# Substitutions in a minibinder against a Niallia thermonuclease family protein

The target was a thermonuclease family protein from Niallia sp. XMNu-256, or possibly one domain of it.

Target sequence: MNEYSYKPDQVKSILVKEKSNDNDLELVKVIKVIDGDTIVVSDGRSVRLIGVNTPECSFYKIEPYGIQAKKYTTYKLLGKSVWLQRDVSEVDRYHRSLRIVWLEKPVKRMDIDEIREKMFNAQLVLDGVAEAVSYYPDVTYGHCLGWLMGEAKGRGMGMWG

Starting binder sequence: SEEDEERMANIIREFFELMRSSSLTKAERRELNRLQMAAMRALKKGNEAAYQKAVKEFRAFRR

Backbone model:
């Protein structure tokens, strides 16, 4: 059975936190795309997208879908203003800011229609550009993104085609 | 080269625009993916004829 890292207390606490911290969204401009799941924003921070993994180049081979993912993120984000949302962690072990990225400011952050339409992390998954992969404690959208990956696979989107 | 990078970017953008069409079957999405990869490989090898062929077939899916 596929079980996501849900616990009622964690979900309820996150929902309460989100409701009480609607002002924690940051508006930034994307000034560089490092790869499909990593960007640089106007204040110089490197931002790693929560809940997704795009294919990467290795030292010994170049992943063709890594080039695809980088160019996808480039045409969707480069030069645009986006909204950053923190989950639990501020940064990862490499000092990249861990964020959900919204193309439009969300009104209801847990509404599936808003997620599908406005959340860039979800669009990467829906278009088959990224796998959905979440790591504790940054798992608020892990179940949702896993669900959307199943849809992308079933439709043969992007790399699933 | 700058021209090859721009052509790759254009193909990839067009690919995802087409992939989102609700009228495509899974088999058609597989063929689009094959054609996109063929076009990208042709650009890496400098094979203009293969590139133009793949792009022409790819763009026939437009609706």
């Amino acid at each position: 059975m596929n079980e996501y890292s849900y616990k009622p207390d964690q979900v309820k606490s996150i929902l309460v936190k989100e409701k009480s911290n609607d002002n924690d969204l940051e508006l930034v401009k994307v000034i560089k795309v490092i790869d499909g799941d990593t960007i640089v924003v106007s204040d110089g921070r490197s931002v790693r997208l929560i809940g997704v993994n795009t294919p990467e180049c290795s030292f010994y081979k170049i992943e063709p879908y890594g080039i695809q993912a980088k160019k996808y993120t480039t045409y969707k984000l480069l030069g645009k203003s986006v909204w950053l949302q923190r989950d639990v962690s501020e940064v990862d072990r490499y000092h990249r800011s861990l964020r959900i990225v919204w193309l439009e400011k969300p009104v209801k952050r847990m509404d599936i229609d808003e997620i599908r339409e406005k959340m860039f992390n979800a669009q990467l998954v829906l278009d088959g550009v990224a796998e959905a992969v979440s790591y504790y404690p940054d798992v608020t959208y892990g179940h949702c993104l896993g669900w959307l990956m199943g849809e992308a696979k079933g439709r043969g989107m992007g790399m699933w085609g | 080269s700058e021209e090859d990078e721009e052509r790759m970017a254009n193909i990839i953008r067009e690919f995802f625009e087409l992939m989102r069409s609700s009228s495509l079957t899974k088999a058609e999405r597989r063929e689009l993916n094959r054609l996109q990869m063929a076009a990208m490989r042709a650009l890496k090898k400098g094979n203009e004829a293969a590139y133009q062929k793949a792009v022409k077939e790819f763009r026939a899916f437009r609706r």

All structures and outcomes here were predicted rather than measured, and real binding may differ.

## Helix 1 and the target loop around G158

The first variant, A9G/F15Y/M19A, was built from the starting design and was predicted to be the stronger binder. Binder F15 had rested against target G158, and tyrosine kept that contact while adding a hydrogen bond to the glycine backbone. Binder A19 gave up most of methionine's packing against target M157, and position 9 only grazed target K71 before and after. The new hydroxyl was a plausible source of the gain, although no substitution was tested alone. This variant became the template, the design on which further trials were built.

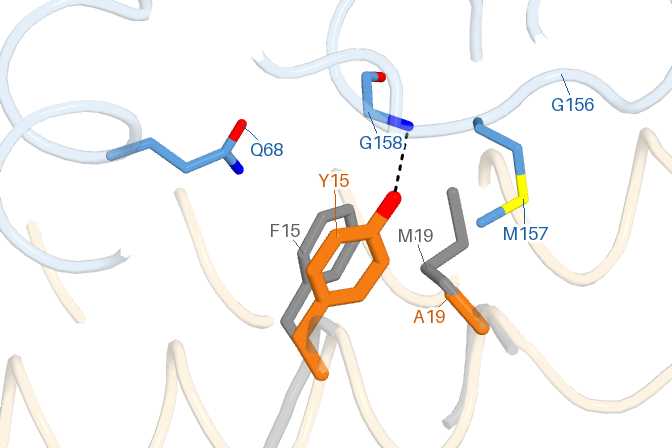
Binder F15Y and M19A are shown near target Q68, M157 and G158, with old side chains in gray, new ones in orange and target residues in blue. Only one of the repeated predictions is pictured each time, with dashes for its possible hydrogen bonds; the text follows the consensus of the predictions, so the two can differ.

E5M/Y15F/E17M/R29K likely disfavored complex formation by a wide margin. No reliable bound arrangement emerged, leaving only the old contacts to interpret. The first three substitutions removed the groups that formed a salt bridge to target K71 and hydrogen bonds to target G158 and Y75. Binder R29 had also bonded to the backbone of target R155, so the cost may have been cumulative.

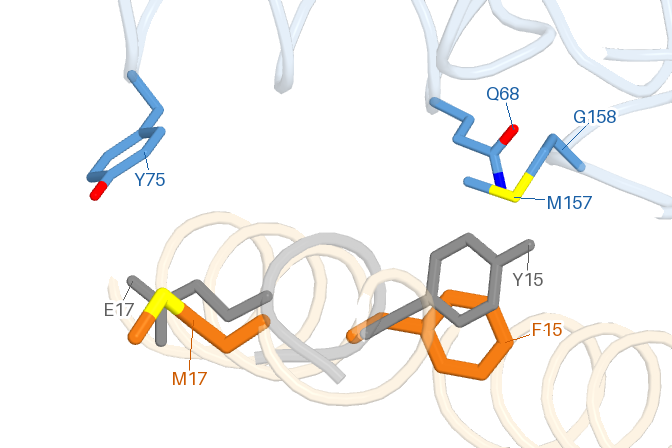
Binder Y15F and E17M are overlaid on the template's pose near target Q68, Y75, M157 and G158.

## Helix 1 against target K71, Y72 and D127

When R13S/F16N/R20K/K26I was introduced into the template, predicted binding declined sharply, and the binder could not be placed with confidence. Binder F16 had sat among target Q68, Y72, D127 and V129, a site that a small polar asparagine would probably fill poorly. Binder R13 had leaned on target Y75, R20 had paired with target D127, and K26 had bonded to the backbone of target K153, so any of the changes could have contributed.

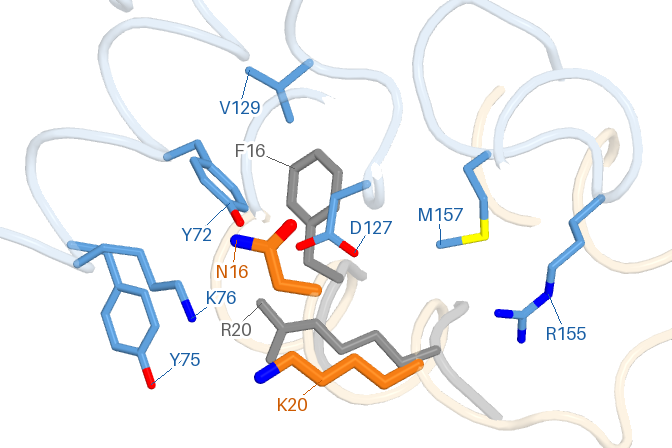
Binder F16N and R20K are overlaid on the template's pose near target Y72, K76, D127 and V129.

Variant R13K/R20E behaved in the prediction as a severely compromised binder with no settled position. Lysine preserved the charge and long side chain beside target Y75. Glutamate, however, put a negative charge where binder R20 had formed a salt bridge with target D127, and repulsion there probably outweighed any attraction to nearby target K76.

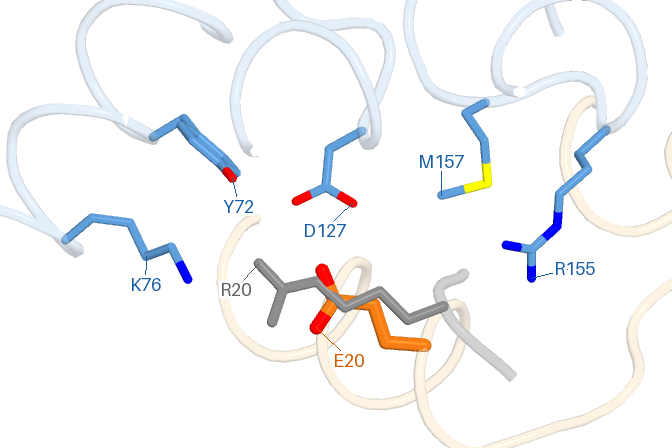
Binder R20E is overlaid on the template's pose near target K76, D127 and R155.

With E5L/F16W, modelled binding came out far weaker than for the template, and the docking was uncertain. Leucine could not replace the salt bridge from binder E5 to target K71, while tryptophan may have been too bulky for the phenylalanine site by target Y72 and V129. The trial did not separate these possibilities.

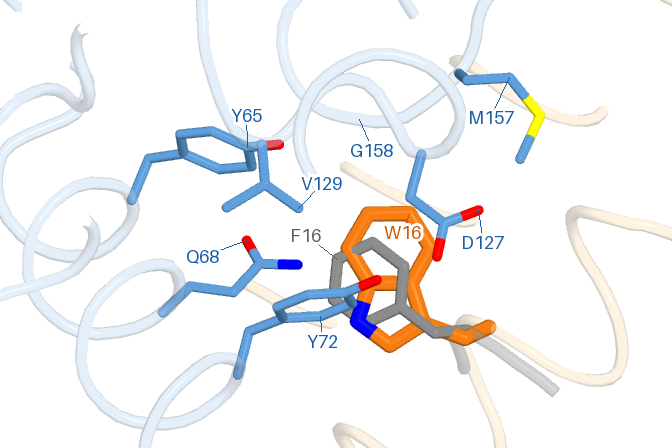
Binder F16W is shown among target Y65, Q68, Y72, D127 and V129.

The E5D/R13K variant, built from the same template, was predicted to be the stronger binder and was carried forward. Binder D5 exchanged the salt bridge to target K71 for a backbone hydrogen bond, and K13 lay against target Y75 as arginine had. Elsewhere, binder Q36 gained a hydrogen bond to target Q68, while R20 lost one to target R155. These exchanges did not clearly explain the gain, but the tolerance of K13 pointed to R20E as the likely problem in the earlier pair.

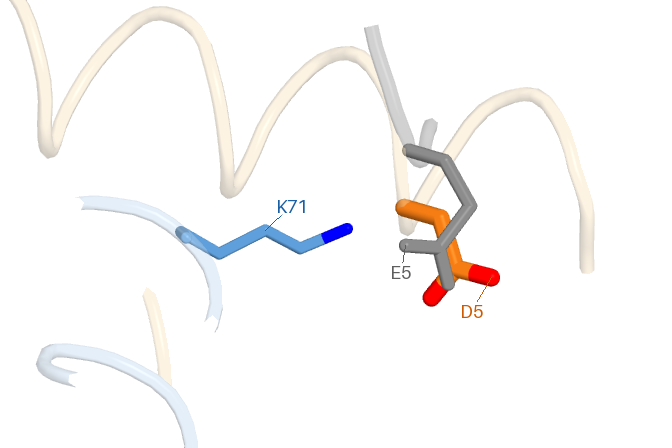
Binder E5D is shown beside target K71.

## The surfaces facing target Q68 and M157

I12L/R29A likely disfavored complex formation strongly. Binder L12 retained isoleucine's contacts with target Q68 and K71 and also reached Y72, whereas A29 lost arginine's packing against target M157. Other contacts shifted too, with binder F16 leaving target Q68 and K26 leaving target G156. Either a looser hold on that loop or the altered branching at position 12 could have been responsible.

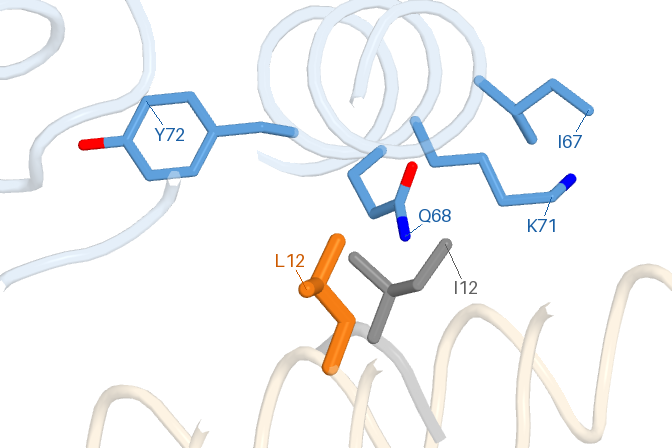
Binder I12L is shown with target I67, Q68, K71 and Y72.

When I12A/A19Y/Q36F was introduced, computed binding fell steeply and no dependable complex formed. Alanine removed most of the side chain that had lain against target Q68 and K71, and phenylalanine could not supply binder Q36's hydrogen bond to target Q68. Tyrosine may also have crowded the loop where binder A19 had just brushed target M157.

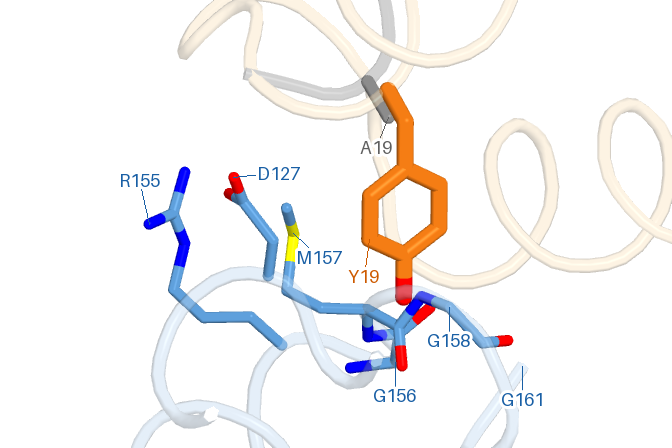
Binder A19Y is overlaid on the template's pose near target D127, R155, M157 and G158.

Variant F16W/K44N was modelled as a much poorer binder, again without a clear placement. Asparagine shortened the side chain through which binder K44 had reached target I67. Tryptophan at binder position 16 had now fared badly alongside two different substitutions, suggesting that its larger ring system did not suit the site.

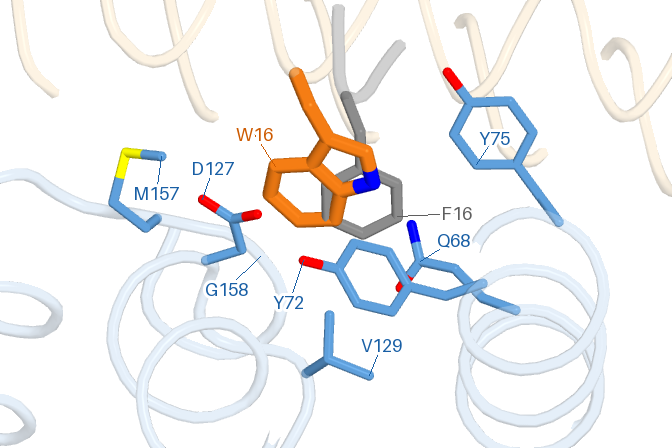
Binder F16W is shown with target Q68, Y72, Y75, D127 and V129.

With I12Q/A19F, predicted binding came out far weaker than for the template, and the new contacts could not be trusted. Glutamine put a polar amide where binder I12 had offered target Q68 and K71 a hydrophobic surface, and phenylalanine added bulk near target M157. Both aromatic substitutions at position 19 had accompanied a loss of I12, so their own cost remained unclear.

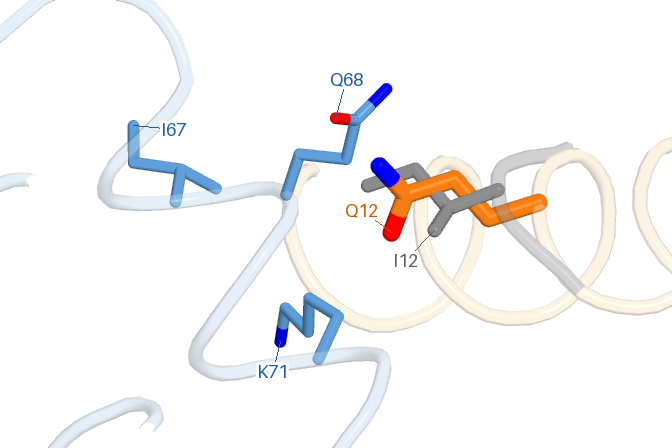
Binder I12Q is overlaid on the template's pose beside target I67, Q68 and K71.

## Helix 2 and the surface around target Y65

The N33H/F61A variant was predicted to be neither appreciably stronger nor weaker, and the template was retained. Binder H33 kept asparagine's packing against target Y65 and its hydrogen bond to the G158 backbone, but bonded to target Q68 in place of Y65, apparently an even trade. Position 61, on binder helix 3, made no consistent target contact as either residue.

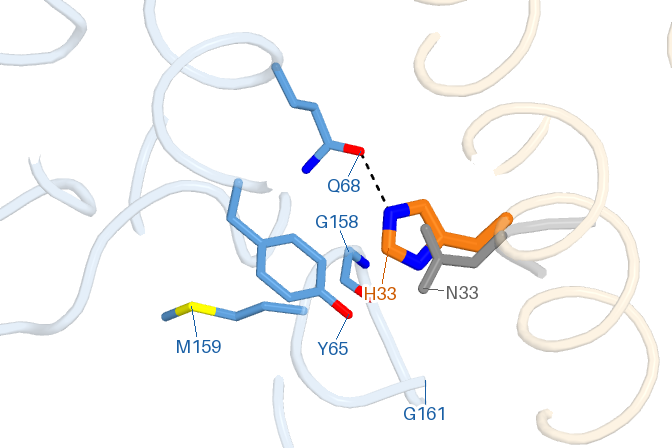
Binder N33H is shown among target Y65, Q68, G158 and G161.

D5E/F16R/N33D/K44L likely disfavored complex formation heavily, yielding no credible bound structure. D5E merely restored a residue tolerated earlier. More suspect were the charges introduced at binder F16's largely hydrophobic site and at N33, where aspartate could no longer donate a side-chain hydrogen bond. K44L also changed a contact with target I67.

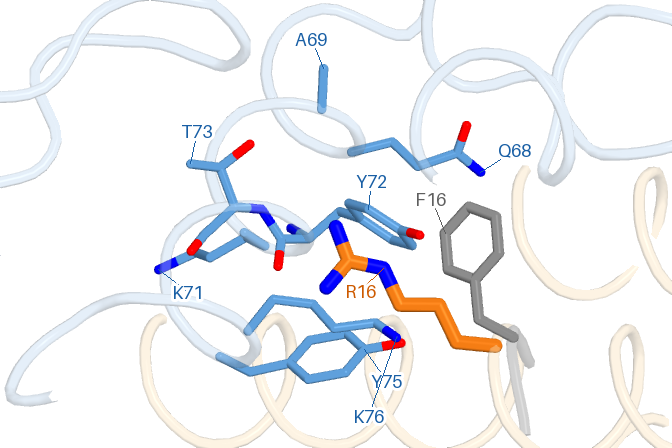
Binder F16R is overlaid on the template's pose near target Q68, K71, Y72 and Y75.

When Q36M/M40Q was introduced, predicted binding improved, and the variant became the template. These binder positions, about a helical turn apart, effectively exchanged roles. M36 gave up glutamine's hydrogen bond to target Q68 and packed against Y65 and Q68, while Q40 left methionine's contact with target I67 and took over the bond to Q68. Binder F16 also gained contact with target Y65, although N33 lost its bond to target G158. Covering the tyrosine while keeping Q68 bonded may have accounted for the gain.

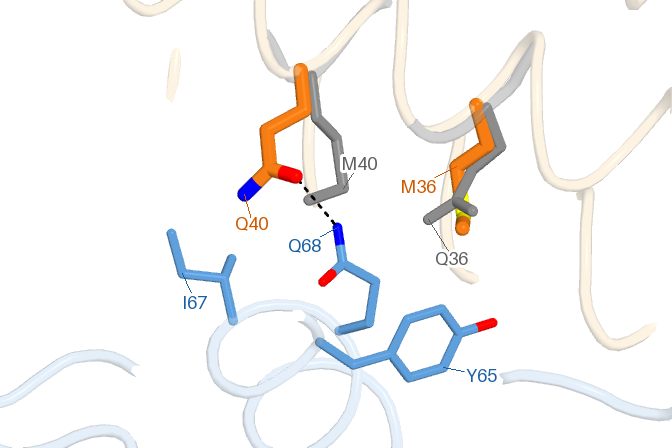
Binder Q36M and M40Q are shown with target Y65, I67 and Q68.

Variant E28D/R30K behaved in the prediction much like the template and was not adopted. Binder position 28 had no persistent target contact before or after, and K30 lay against target G161 as arginine had. Both substitutions preserved charge, consistent with the neutral result.

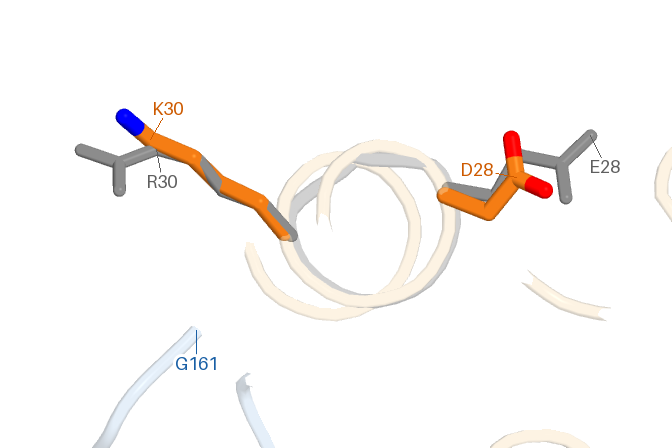
Binder R30K and E28D are shown with target G161.

With M8L/L18A/M37L/F61A, computed binding came out stronger, and all four substitutions entered the template. Binder L37 kept methionine's contact with target Y65 but not with Q68, and N33 recovered its hydrogen bond to the target G158 backbone. Binder position 8 still only skimmed target I67, while 18 and 61 made no lasting contact. Leucine may have fitted more neatly beside Y65, although indirect effects of the other substitutions were also possible.

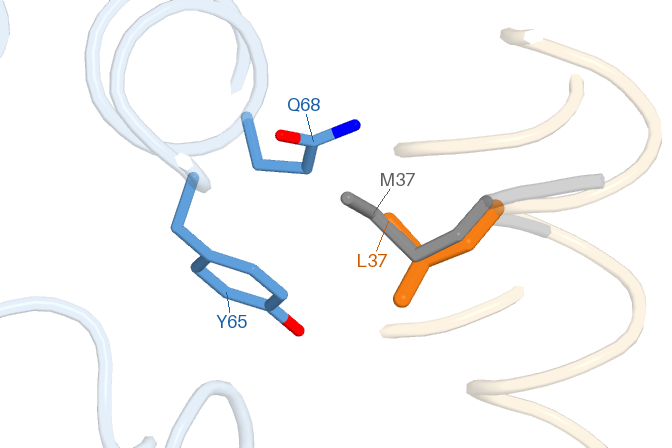
Binder M37L is shown beside target Y65 and Q68.

The L8A/R30H/N33M/L37K variant was predicted to be a far weaker binder, with no well-defined position on the target. Methionine could not reproduce binder N33's hydrogen bonds to target Y65 and G158, and lysine put a charge where L37 had covered Y65. Those changes seemed likelier causes than the ones at the lighter contacts with target I67 and G161, but none was isolated.

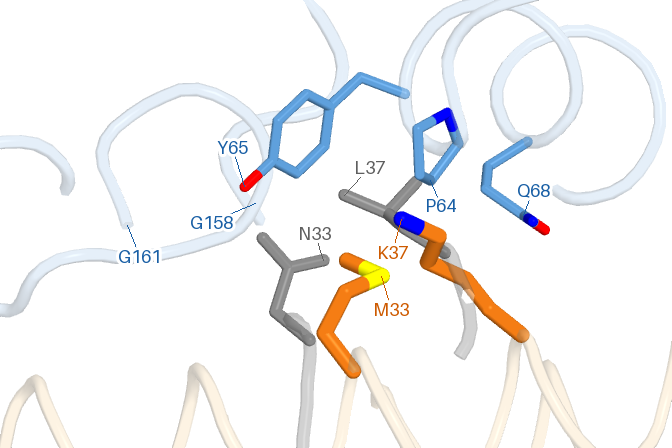
Binder N33M and L37K are overlaid on the template's pose near target Y65, Q68 and G158.

## The whole interface

The best design was the template that followed M8L/L18A/M37L/F61A, which also carried E5D, A9G, R13K, F15Y, M19A, Q36M and M40Q. It had a confidently modelled interface and was predicted to bind far better than the starting design.

Final binder sequence: SEEDDERLGNIIKEYFEAARSSSLTKAERRELNRLMLAAQRALKKGNEAAYQKAVKEFRAARR

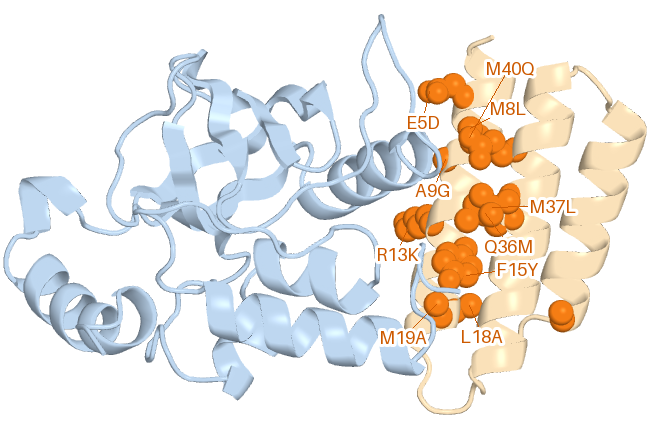
The final complex is shown with the target in pale blue, the binder in pale orange and side chains that differ from the start as orange spheres.

On binder helix 1, the predictions favored a hydrophobic center, with I12 against target Q68 and K71, and F16 among target Y65, Y72, Y75 and V129. Around it they favored an acid at position 5 for target K71, a long basic side chain at 13 against target Y75, tyrosine at 15 for the target G158 backbone, and arginine at 20 for target D127.

On binder helix 2, they favored arginine at 29 along target R155 and M157, a hydrogen-bond donor such as asparagine or histidine at 33, hydrophobic side chains at 36 and 37 over target Y65, and glutamine at 40 for target Q68.

Because substitutions always came in groups, each preference remained an inference. On that footing, the predictions argued against replacing binder I12 or F16, placing an aromatic ring at 19, reversing the charge at 20, truncating R29, or removing the donor at 33.